Interviewer: The site on this BrnT family toxin sets hydrophobic strand residues beside loops rich in aspartate and glutamate. How does an antibody Fv cover the greasy surface while satisfying the charged groups next to it?

The target is: MSYLSFEWDPNKAISNKRKHGVTFDEAESVFYDEFARVISDPDGSIGEERFIIMGKSEQYNTLVVCHCYRDSDERIRIISARKAEKRERKQYEDYRYA

The starting Fv is: VH: QVQLVQSGAEVKKPGSSVKVSCKASGGSSLFPIVHWVRQAPGQGLEYLGYILQYYSVTNYNEKFKGRVTITADKSTSTAYMELSSLRSEDTAVYYCARGKEGDDDGSFGYWGQGTMVTVSS VL: DVVMTQSPLSLPVTLGQPASISCRSSQSLLDSEGNNWLYWFQQRPGQSPRRLIYKASNRDSGVPDRFSGSGSGTDFTLKISRVEAEDVGVYYCMQLYQRPYTFGQGTKLEIK

Modelled complex:
Amino acid sequence: MSYLSFEWDPNKAISNKRKHGVTFDEAESVFYDEFARVISDPDGSIGEERFIIMGKSEQYNTLVVCHCYRDSDERIRIISARKAEKRERKQYEDYRYA
Amino acid sequence: QVQLVQSGAEVKKPGSSVKVSCKASGGSSLFPIVHWVRQAPGQGLEYLGYILQYYSVTNYNEKFKGRVTITADKSTSTAYMELSSLRSEDTAVYYCARGKEGDDDGSFGYWGQGTMVTVSS
Amino acid sequence: DVVMTQSPLSLPVTLGQPASISCRSSQSLLDSEGNNWLYWFQQRPGQSPRRLIYKASNRDSGVPDRFSGSGSGTDFTLKISRVEAEDVGVYYCMQLYQRPYTFGQGTKLEIK
Repeated sequence: MSYLSFEWDPNKAISNKRKHGVTFDEAESVFYDEFARVISDPDGSIGEERFIIMGKSEQYNTLVVCHCYRDSDERIRIISARKAEKRERKQYEDYRYA
Repeated sequence: QVQLVQSGAEVKKPGSSVKVSCKASGGSSLFPIVHWVRQAPGQGLEYLGYILQYYSVTNYNEKFKGRVTITADKSTSTAYMELSSLRSEDTAVYYCARGKEGDDDGSFGYWGQGTMVTVSS
Repeated sequence: DVVMTQSPLSLPVTLGQPASISCRSSQSLLDSEGNNWLYWFQQRPGQSPRRLIYKASNRDSGVPDRFSGSGSGTDFTLKISRVEAEDVGVYYCMQLYQRPYTFGQGTKLEIK
């Protein structure tokens, strides 16, 4: 398994932590959850294609992470991250334990 | 360096389906986005959709009204595009494309050789 | 859908002379980070498209420096400073700003 490479805007990481209480370092770990679910951003592409991943972090939080793919998809840019709401956590648990 | 190798030319009857393959070699990314584009003879280029291969996340051009299906087999690094309910106007060369290393945007840096699909009665 | 309009559609050029192809979009392709999501492709006779320029002005690796892209927002230009015989083909602009991604009609460059 290849190691994943991540990047982000440091100012967005700071504001995301203040707004949502989630670091982008924690958000990285969601990409190693084999049960994570990914969808394309439903609001459509405005420029770069964006995707939403929902999964468990290394701190056992269920996170919702907006991201895109760079450098021939070898690098993941994290755009935002937040904790899943109760309904979203239930959707994840239903999928994982189905 | 990545190479995209597509399946060979096909001749199909109206109303049938075609499935074109696109196999990547030389790359190591687990998350490639593969785009599909077509070109009718003597005409311009038309976008069909994409797949994010590892997660099988797709997006389609609505013009094709659910006739296009894009899939992937991550064990073989192969993406597929299937077009159903074929009509004569679907006669075209079908291309796959993906990003090139060193790109910030990751799109359309490599193209497959194209697959001619001819729909005739 | 975003409509991409190229002009001219046919471009006969004398060898060694400059060429210029215009591409106009029906809406701005400039995002909030300053990127213009406009690409240029070359398709030589009988070949697959080849990317020349990404994000309006960035020349792809292996593309000769006689090719340059410029413009922002809705108006973009591809220039060839000195046309060579190998430049014969059809040139397409493409927007990747908004789904579905769309192409211009193509500009056929010929040596006259």

Designer: We can compare variants, though every structure and outcome here is a prediction, untested by experiment. Binder residues carry HC or LC, for heavy or light chain, and unprefixed residues are the target's. Numbering is sequential along each chain. The template is the best design so far.

Interviewer: HC Ser29 hydrogen-bonds to the Asp73 backbone, and HC Pro32 grazes Asp73. Is a variant with HC S29R and HC P32K likely to gain or lose affinity?

Designer: Likely to gain, and both substitutions enter the template. HC Arg29 gives up the hydrogen bond and only brushes Glu74. HC Lys32 lies against Asp71, forming a salt bridge and a hydrogen bond to its backbone. Positive charge plausibly suits this acidic loop, though neither substitution can be credited alone.

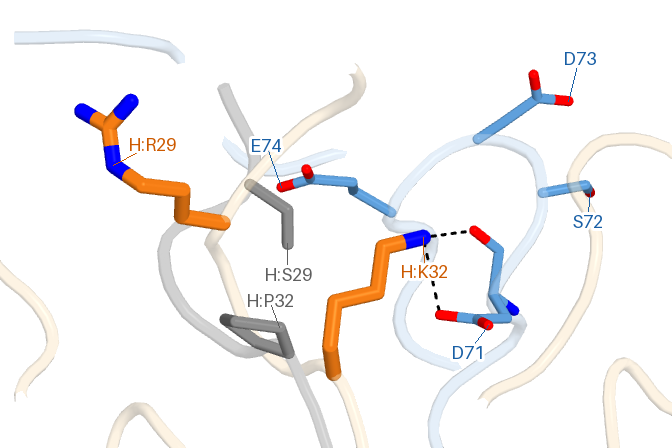
HC S29R and HC P32K beside Asp71, Ser72, Asp73 and Glu74, with old side chains gray, new ones orange and target residues blue. Here and below, any dashes link polar atoms that lie close in one sampled model; only those that persist from model to model count as bonds in the text.

Interviewer: HC Leu30 lightly touches Glu74, as HC Glu101 does Ser72. What do HC L30D and HC E101S do to affinity?

Designer: Nothing meaningful in the prediction, so the template stays. HC Asp30 has no lasting contact, while the backbones of HC Ser101 and HC Gly99 gain hydrogen bonds to Ser72. Small gains and losses may cancel.

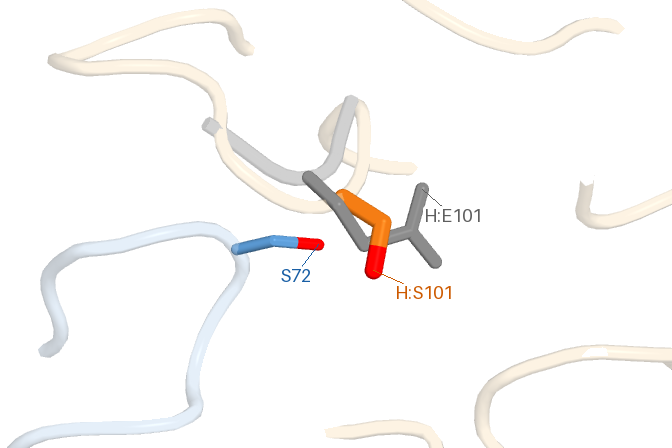
HC E101S beside Ser72.

Interviewer: HC Asp105 makes no consistent contact. Would HC D105G be a gain or a loss for binding?

Designer: A predicted gain, and it joins the template. HC Gly105 has no regular partner in this variant either, so contacts don't explain it. Removing a carboxylate may ease repulsion from the acidic site, or glycine may let the loop settle differently.

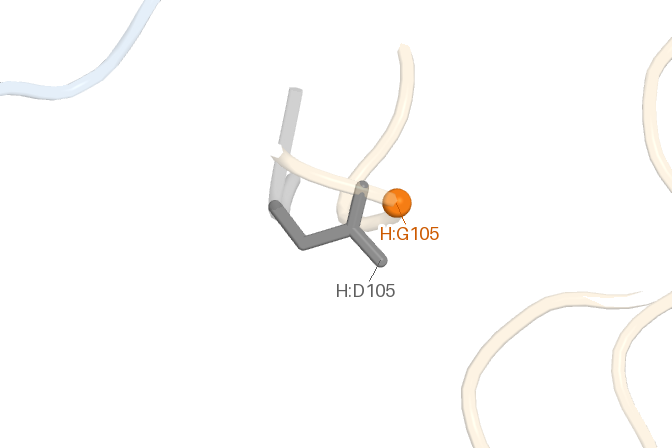
HC D105G, with no target residue close enough to draw.

Interviewer: HC Thr58 just reaches Ser40. Any binding benefit from HC T58L?

Designer: None. It's a predicted liability, and we leave it out. HC Leu58 makes the same marginal contact, so the cause is unclear. Perhaps threonine better supports the local backbone.

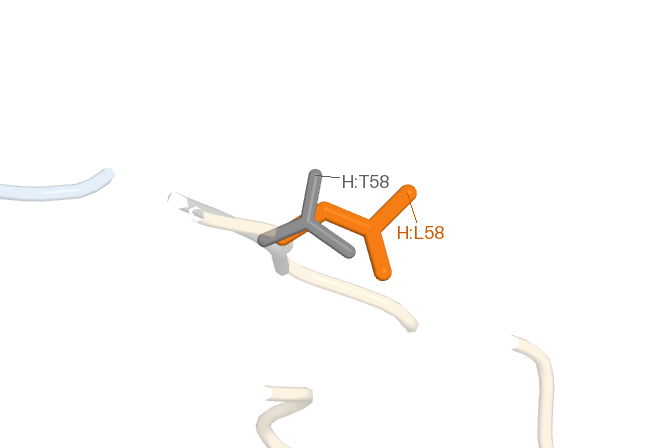
HC T58L, with no target residue near enough to show.

Interviewer: HC Lys32 has its salt bridge and hydrogen bond with Asp71. Is the HC K32H variant likely to gain or lose affinity?

Designer: Likely to lose, so lysine stays. HC His32 drops both interactions and merely skims Ser72 and Asp73. Histidine is shorter and mostly uncharged, which suggests that reach and positive charge matter here.

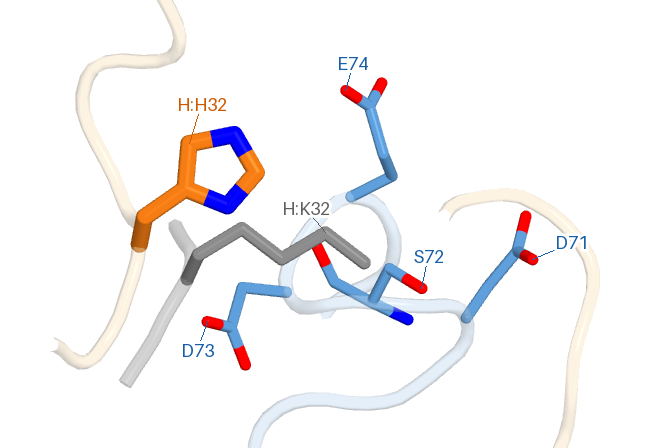
HC K32H beside Asp71, Ser72, Asp73 and Glu74.

Interviewer: HC Leu52 rests against Phe51 and Tyr69. What does HC L52I do to affinity?

Designer: It lowers predicted affinity sharply, and leucine stays. The variant can't be placed reliably on the target, so there are no new contacts to read. Isoleucine branches closer to the backbone, and that shape may fit poorly against the two rings.

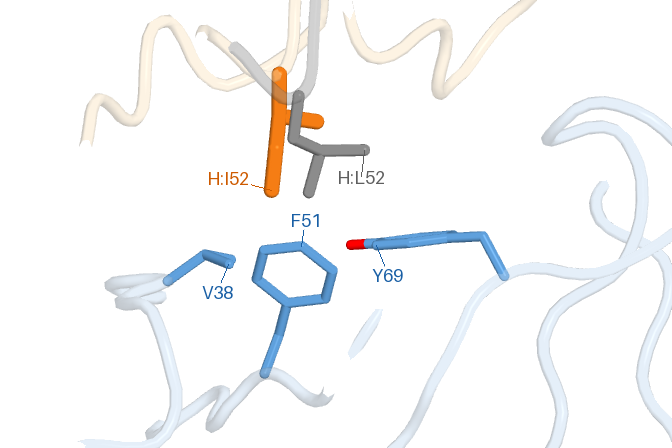
HC L52I with Val38, Phe51 and Tyr69.

Interviewer: Against those same rings, would HC L52W be a gain or a loss?

Designer: A large predicted loss, leaving the template unchanged. No trustworthy binding geometry emerges. Tryptophan can stack with aromatic residues, but it probably needs more room than this spot offers.

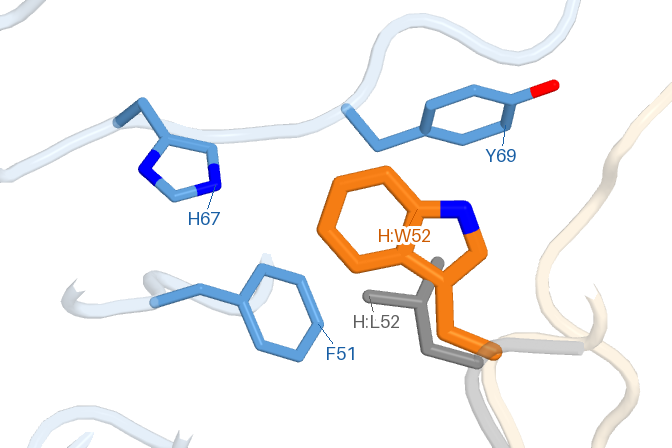
HC L52W with Phe51, His67 and Tyr69.

Interviewer: LC Leu96 grazes Gly47. LC Tyr97 lies against Ile46 and shares a backbone-to-backbone hydrogen bond with Gly47. Any benefit from LC L96N with LC Y97L?

Designer: None. The pair is a severe predicted liability and isn't kept. LC Asn96 still grazes Gly47 and LC Leu97 still meets Ile46, but the backbone bond is gone and the binder shifts. That bond may help align the two proteins, though the substitutions can't be judged separately.

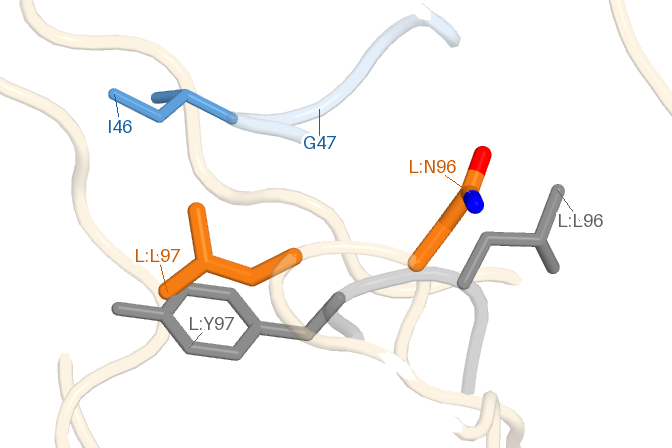
LC L96N and LC Y97L beside Ile46 and Gly47.

Interviewer: HC Val57 nestles against Val38, Ile39, Ser40 and Phe51. Is HC V57Y likely to gain or lose affinity?

Designer: Likely to lose a great deal, so valine remains. The modelled complex is too uncertain to interpret. I infer that a phenol ring is too bulky for such a closely surrounded position.

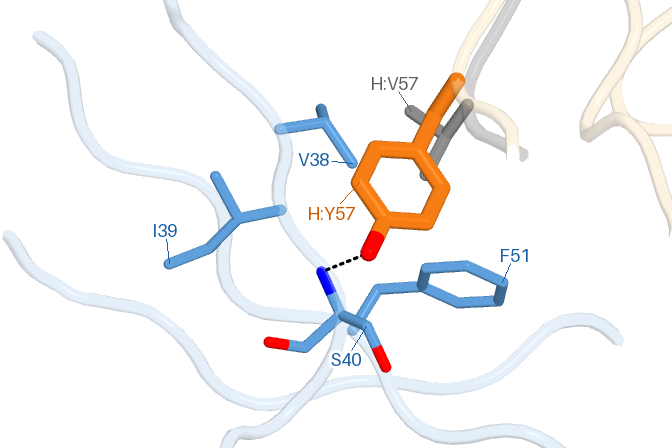
HC V57Y with Val38, Ile39, Ser40 and Phe51.

Interviewer: Back at HC Leu52, on Phe51 and Tyr69, what does HC L52Y do?

Designer: It greatly lowers expected affinity, again without a dependable placement, and we keep leucine. With isoleucine, tryptophan and tyrosine all disfavored, the position seems to depend on shape as well as size.

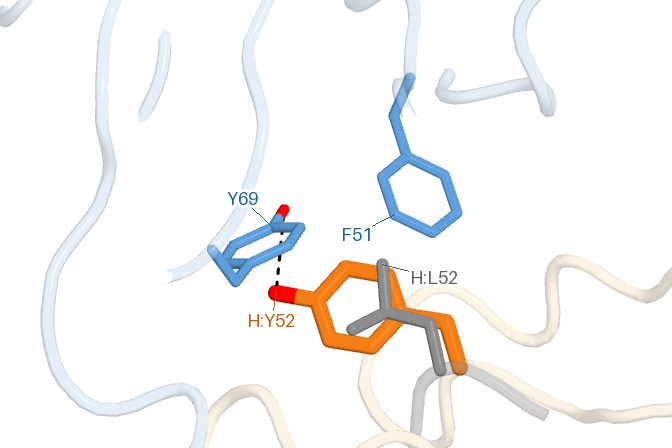
HC L52Y with Phe51 and Tyr69.

Interviewer: HC Phe31 covers Leu4, Tyr69 and Ile76. HC Tyr50 hydrogen-bonds to Ser40 and Glu49 and leans on Glu49 and Phe51. Would HC F31P with HC Y50H be a gain or a loss?

Designer: A computed loss, so neither is carried forward. HC Pro31 keeps only Tyr69, although HC Leu30 now reaches Leu4. HC His50 still touches Glu49 but loses Phe51 and the hydrogen bonds. The smaller residues probably cover the site less well, and either could be responsible.

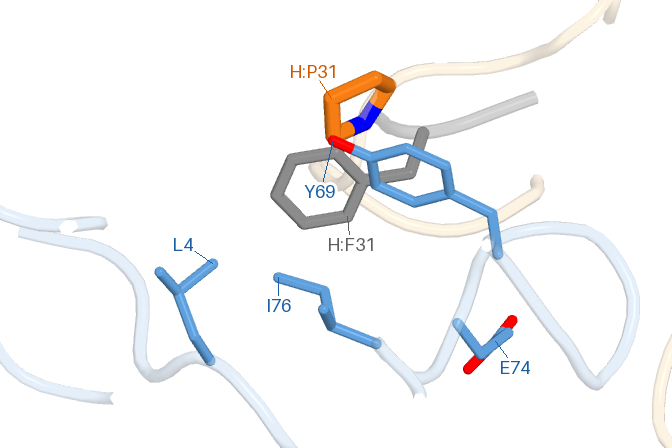
HC F31P with Leu4, Tyr69, Glu74 and Ile76.

Interviewer: HC Ser28 brushes Glu74, and HC Leu52 sits on its aromatic pair. Any benefit from HC S28D with HC L52I?

Designer: None. Predicted binding is far weaker, and the template stands. No reliable complex emerges, just as with HC L52I alone, so this says little about the aspartate.

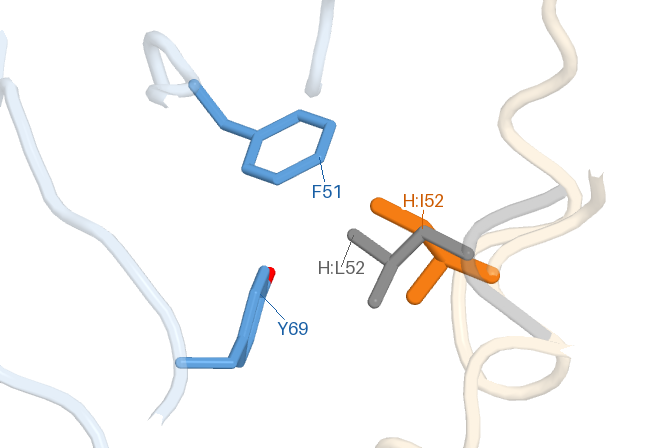
HC L52I with Phe51 and Tyr69.

Interviewer: LC Leu96 has only its glancing contact with Gly47. Is LC L96H likely to gain or lose affinity?

Designer: Likely to gain, and this variant becomes the template. LC His96 hydrogen-bonds to the Gly47 backbone, and elsewhere HC Lys32 gains a bond to the Ser72 backbone. Glycine leaves its backbone accessible, and histidine probably exploits that in a way leucine's hydrocarbon side chain cannot.

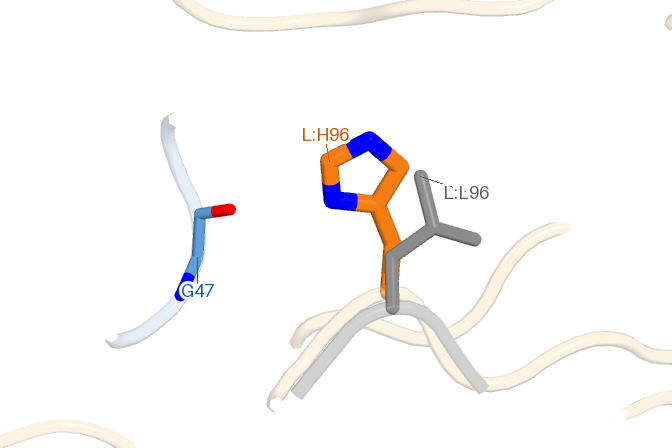
LC L96H beside Gly47.

Interviewer: HC Lys100 pairs backbone to backbone with Ser72, and LC Tyr101 hydrogen-bonds to Glu49. What do HC K100E and LC Y101F do to affinity?

Designer: They lower it steeply in the model, and both are set aside. Those hydrogen bonds vanish, leaving HC Glu100 brushing Asp71 and LC Phe101 brushing Glu49. HC Lys32 also loses its Ser72 bond, though LC Arg99 gains one to the Asp41 backbone. Charge reversal near an acidic loop and the missing hydroxyl could each contribute.

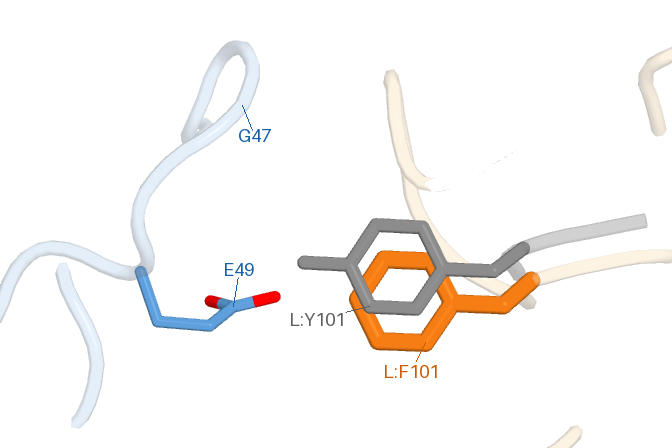
LC Y101F with Gly47 and Glu49.

Interviewer: HC Tyr55 rests on Val38. Would HC Y55S be a gain or a loss?

Designer: A large predicted loss, so tyrosine stays. HC Ser55 still meets Val38, so the contacts alone don't account for it. Presumably the ring buries much more hydrophobic surface.

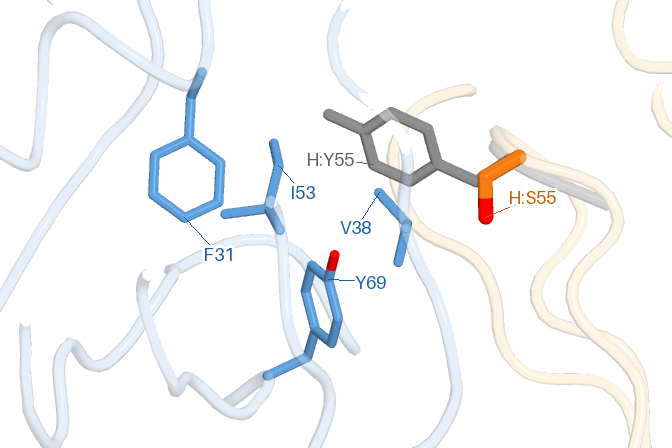
HC Y55S with the target's Phe31, Val38, Ile53 and Tyr69.

Interviewer: LC Trp37 lies across Gly47 and Glu48. Any benefit from LC W37T?

Designer: None. It's a major predicted liability and isn't adopted. LC Thr37 reaches only Gly47, and LC Glu33 ends up near the like-charged Glu48. Lost coverage and repulsion probably outweigh a new hydrogen bond from HC Ser28 to Glu74.

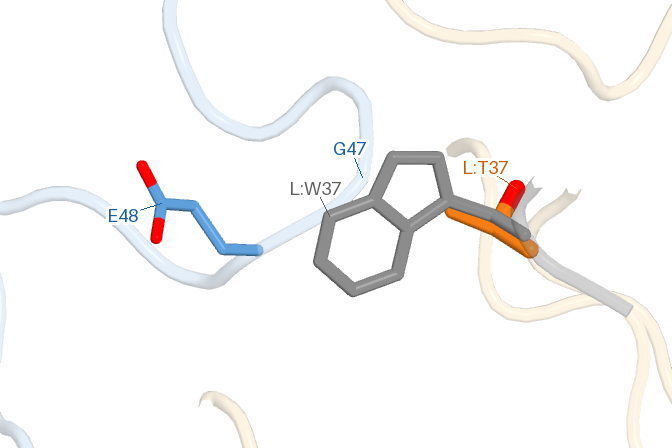
LC W37T beside Gly47 and Glu48.

Interviewer: Which design is best overall?

Designer: The one carrying HC S29R, HC P32K, HC D105G and LC L96H. It is predicted to bind far better than the start, with a confidently modelled interface. In this complex, HC Lys32 makes its salt bridge with Glu74, the HC Gly105 backbone hydrogen-bonds to Glu48, and LC Glu33 pairs with Lys12.

Its sequence is: VH: QVQLVQSGAEVKKPGSSVKVSCKASGGSRLFKIVHWVRQAPGQGLEYLGYILQYYSVTNYNEKFKGRVTITADKSTSTAYMELSSLRSEDTAVYYCARGKEGDDGGSFGYWGQGTMVTVSS VL: DVVMTQSPLSLPVTLGQPASISCRSSQSLLDSEGNNWLYWFQQRPGQSPRRLIYKASNRDSGVPDRFSGSGSGTDFTLKISRVEAEDVGVYYCMQHYQRPYTFGQGTKLEIK

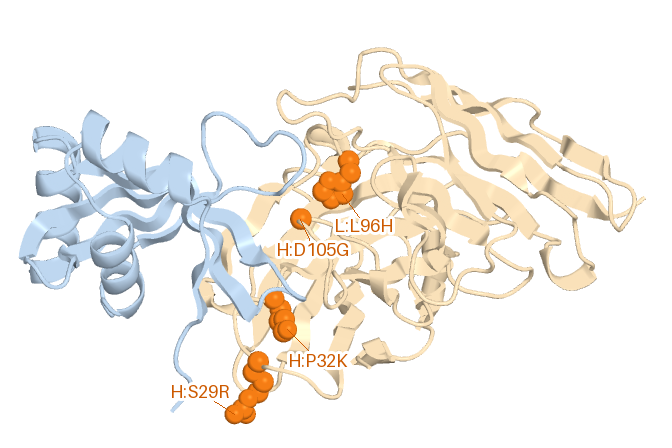
The whole final complex, with the target pale blue, the binder pale orange and side chains that differ from the start as orange spheres.

Interviewer: So what does this target want from a binder?

Designer: On the hydrophobic strands, the predictions favor closely fitted aliphatic residues, HC Leu52 and HC Val57, flanked by the aromatic HC Tyr55. HC Phe31 and HC Tyr50 are favored too, though judged only as a pair.

Along the loop from Asp71 to Glu74, they favor a long, positive side chain at HC 32. From Ile46 to Glu49, they favor the broad ring of LC Trp37 and a hydrogen bond from LC His96. LC Tyr97, LC Arg99 and LC Tyr101 supply further polar contacts there, although their individual contributions aren't isolated. Glycine is preferred to aspartate at HC 105, and threonine to leucine at HC 58.

The predictions argue against isoleucine or large rings at HC 52, bulk at HC 57, shrinking the contacting aromatics, and probably giving up hydrogen bonds to Gly47 and Glu49.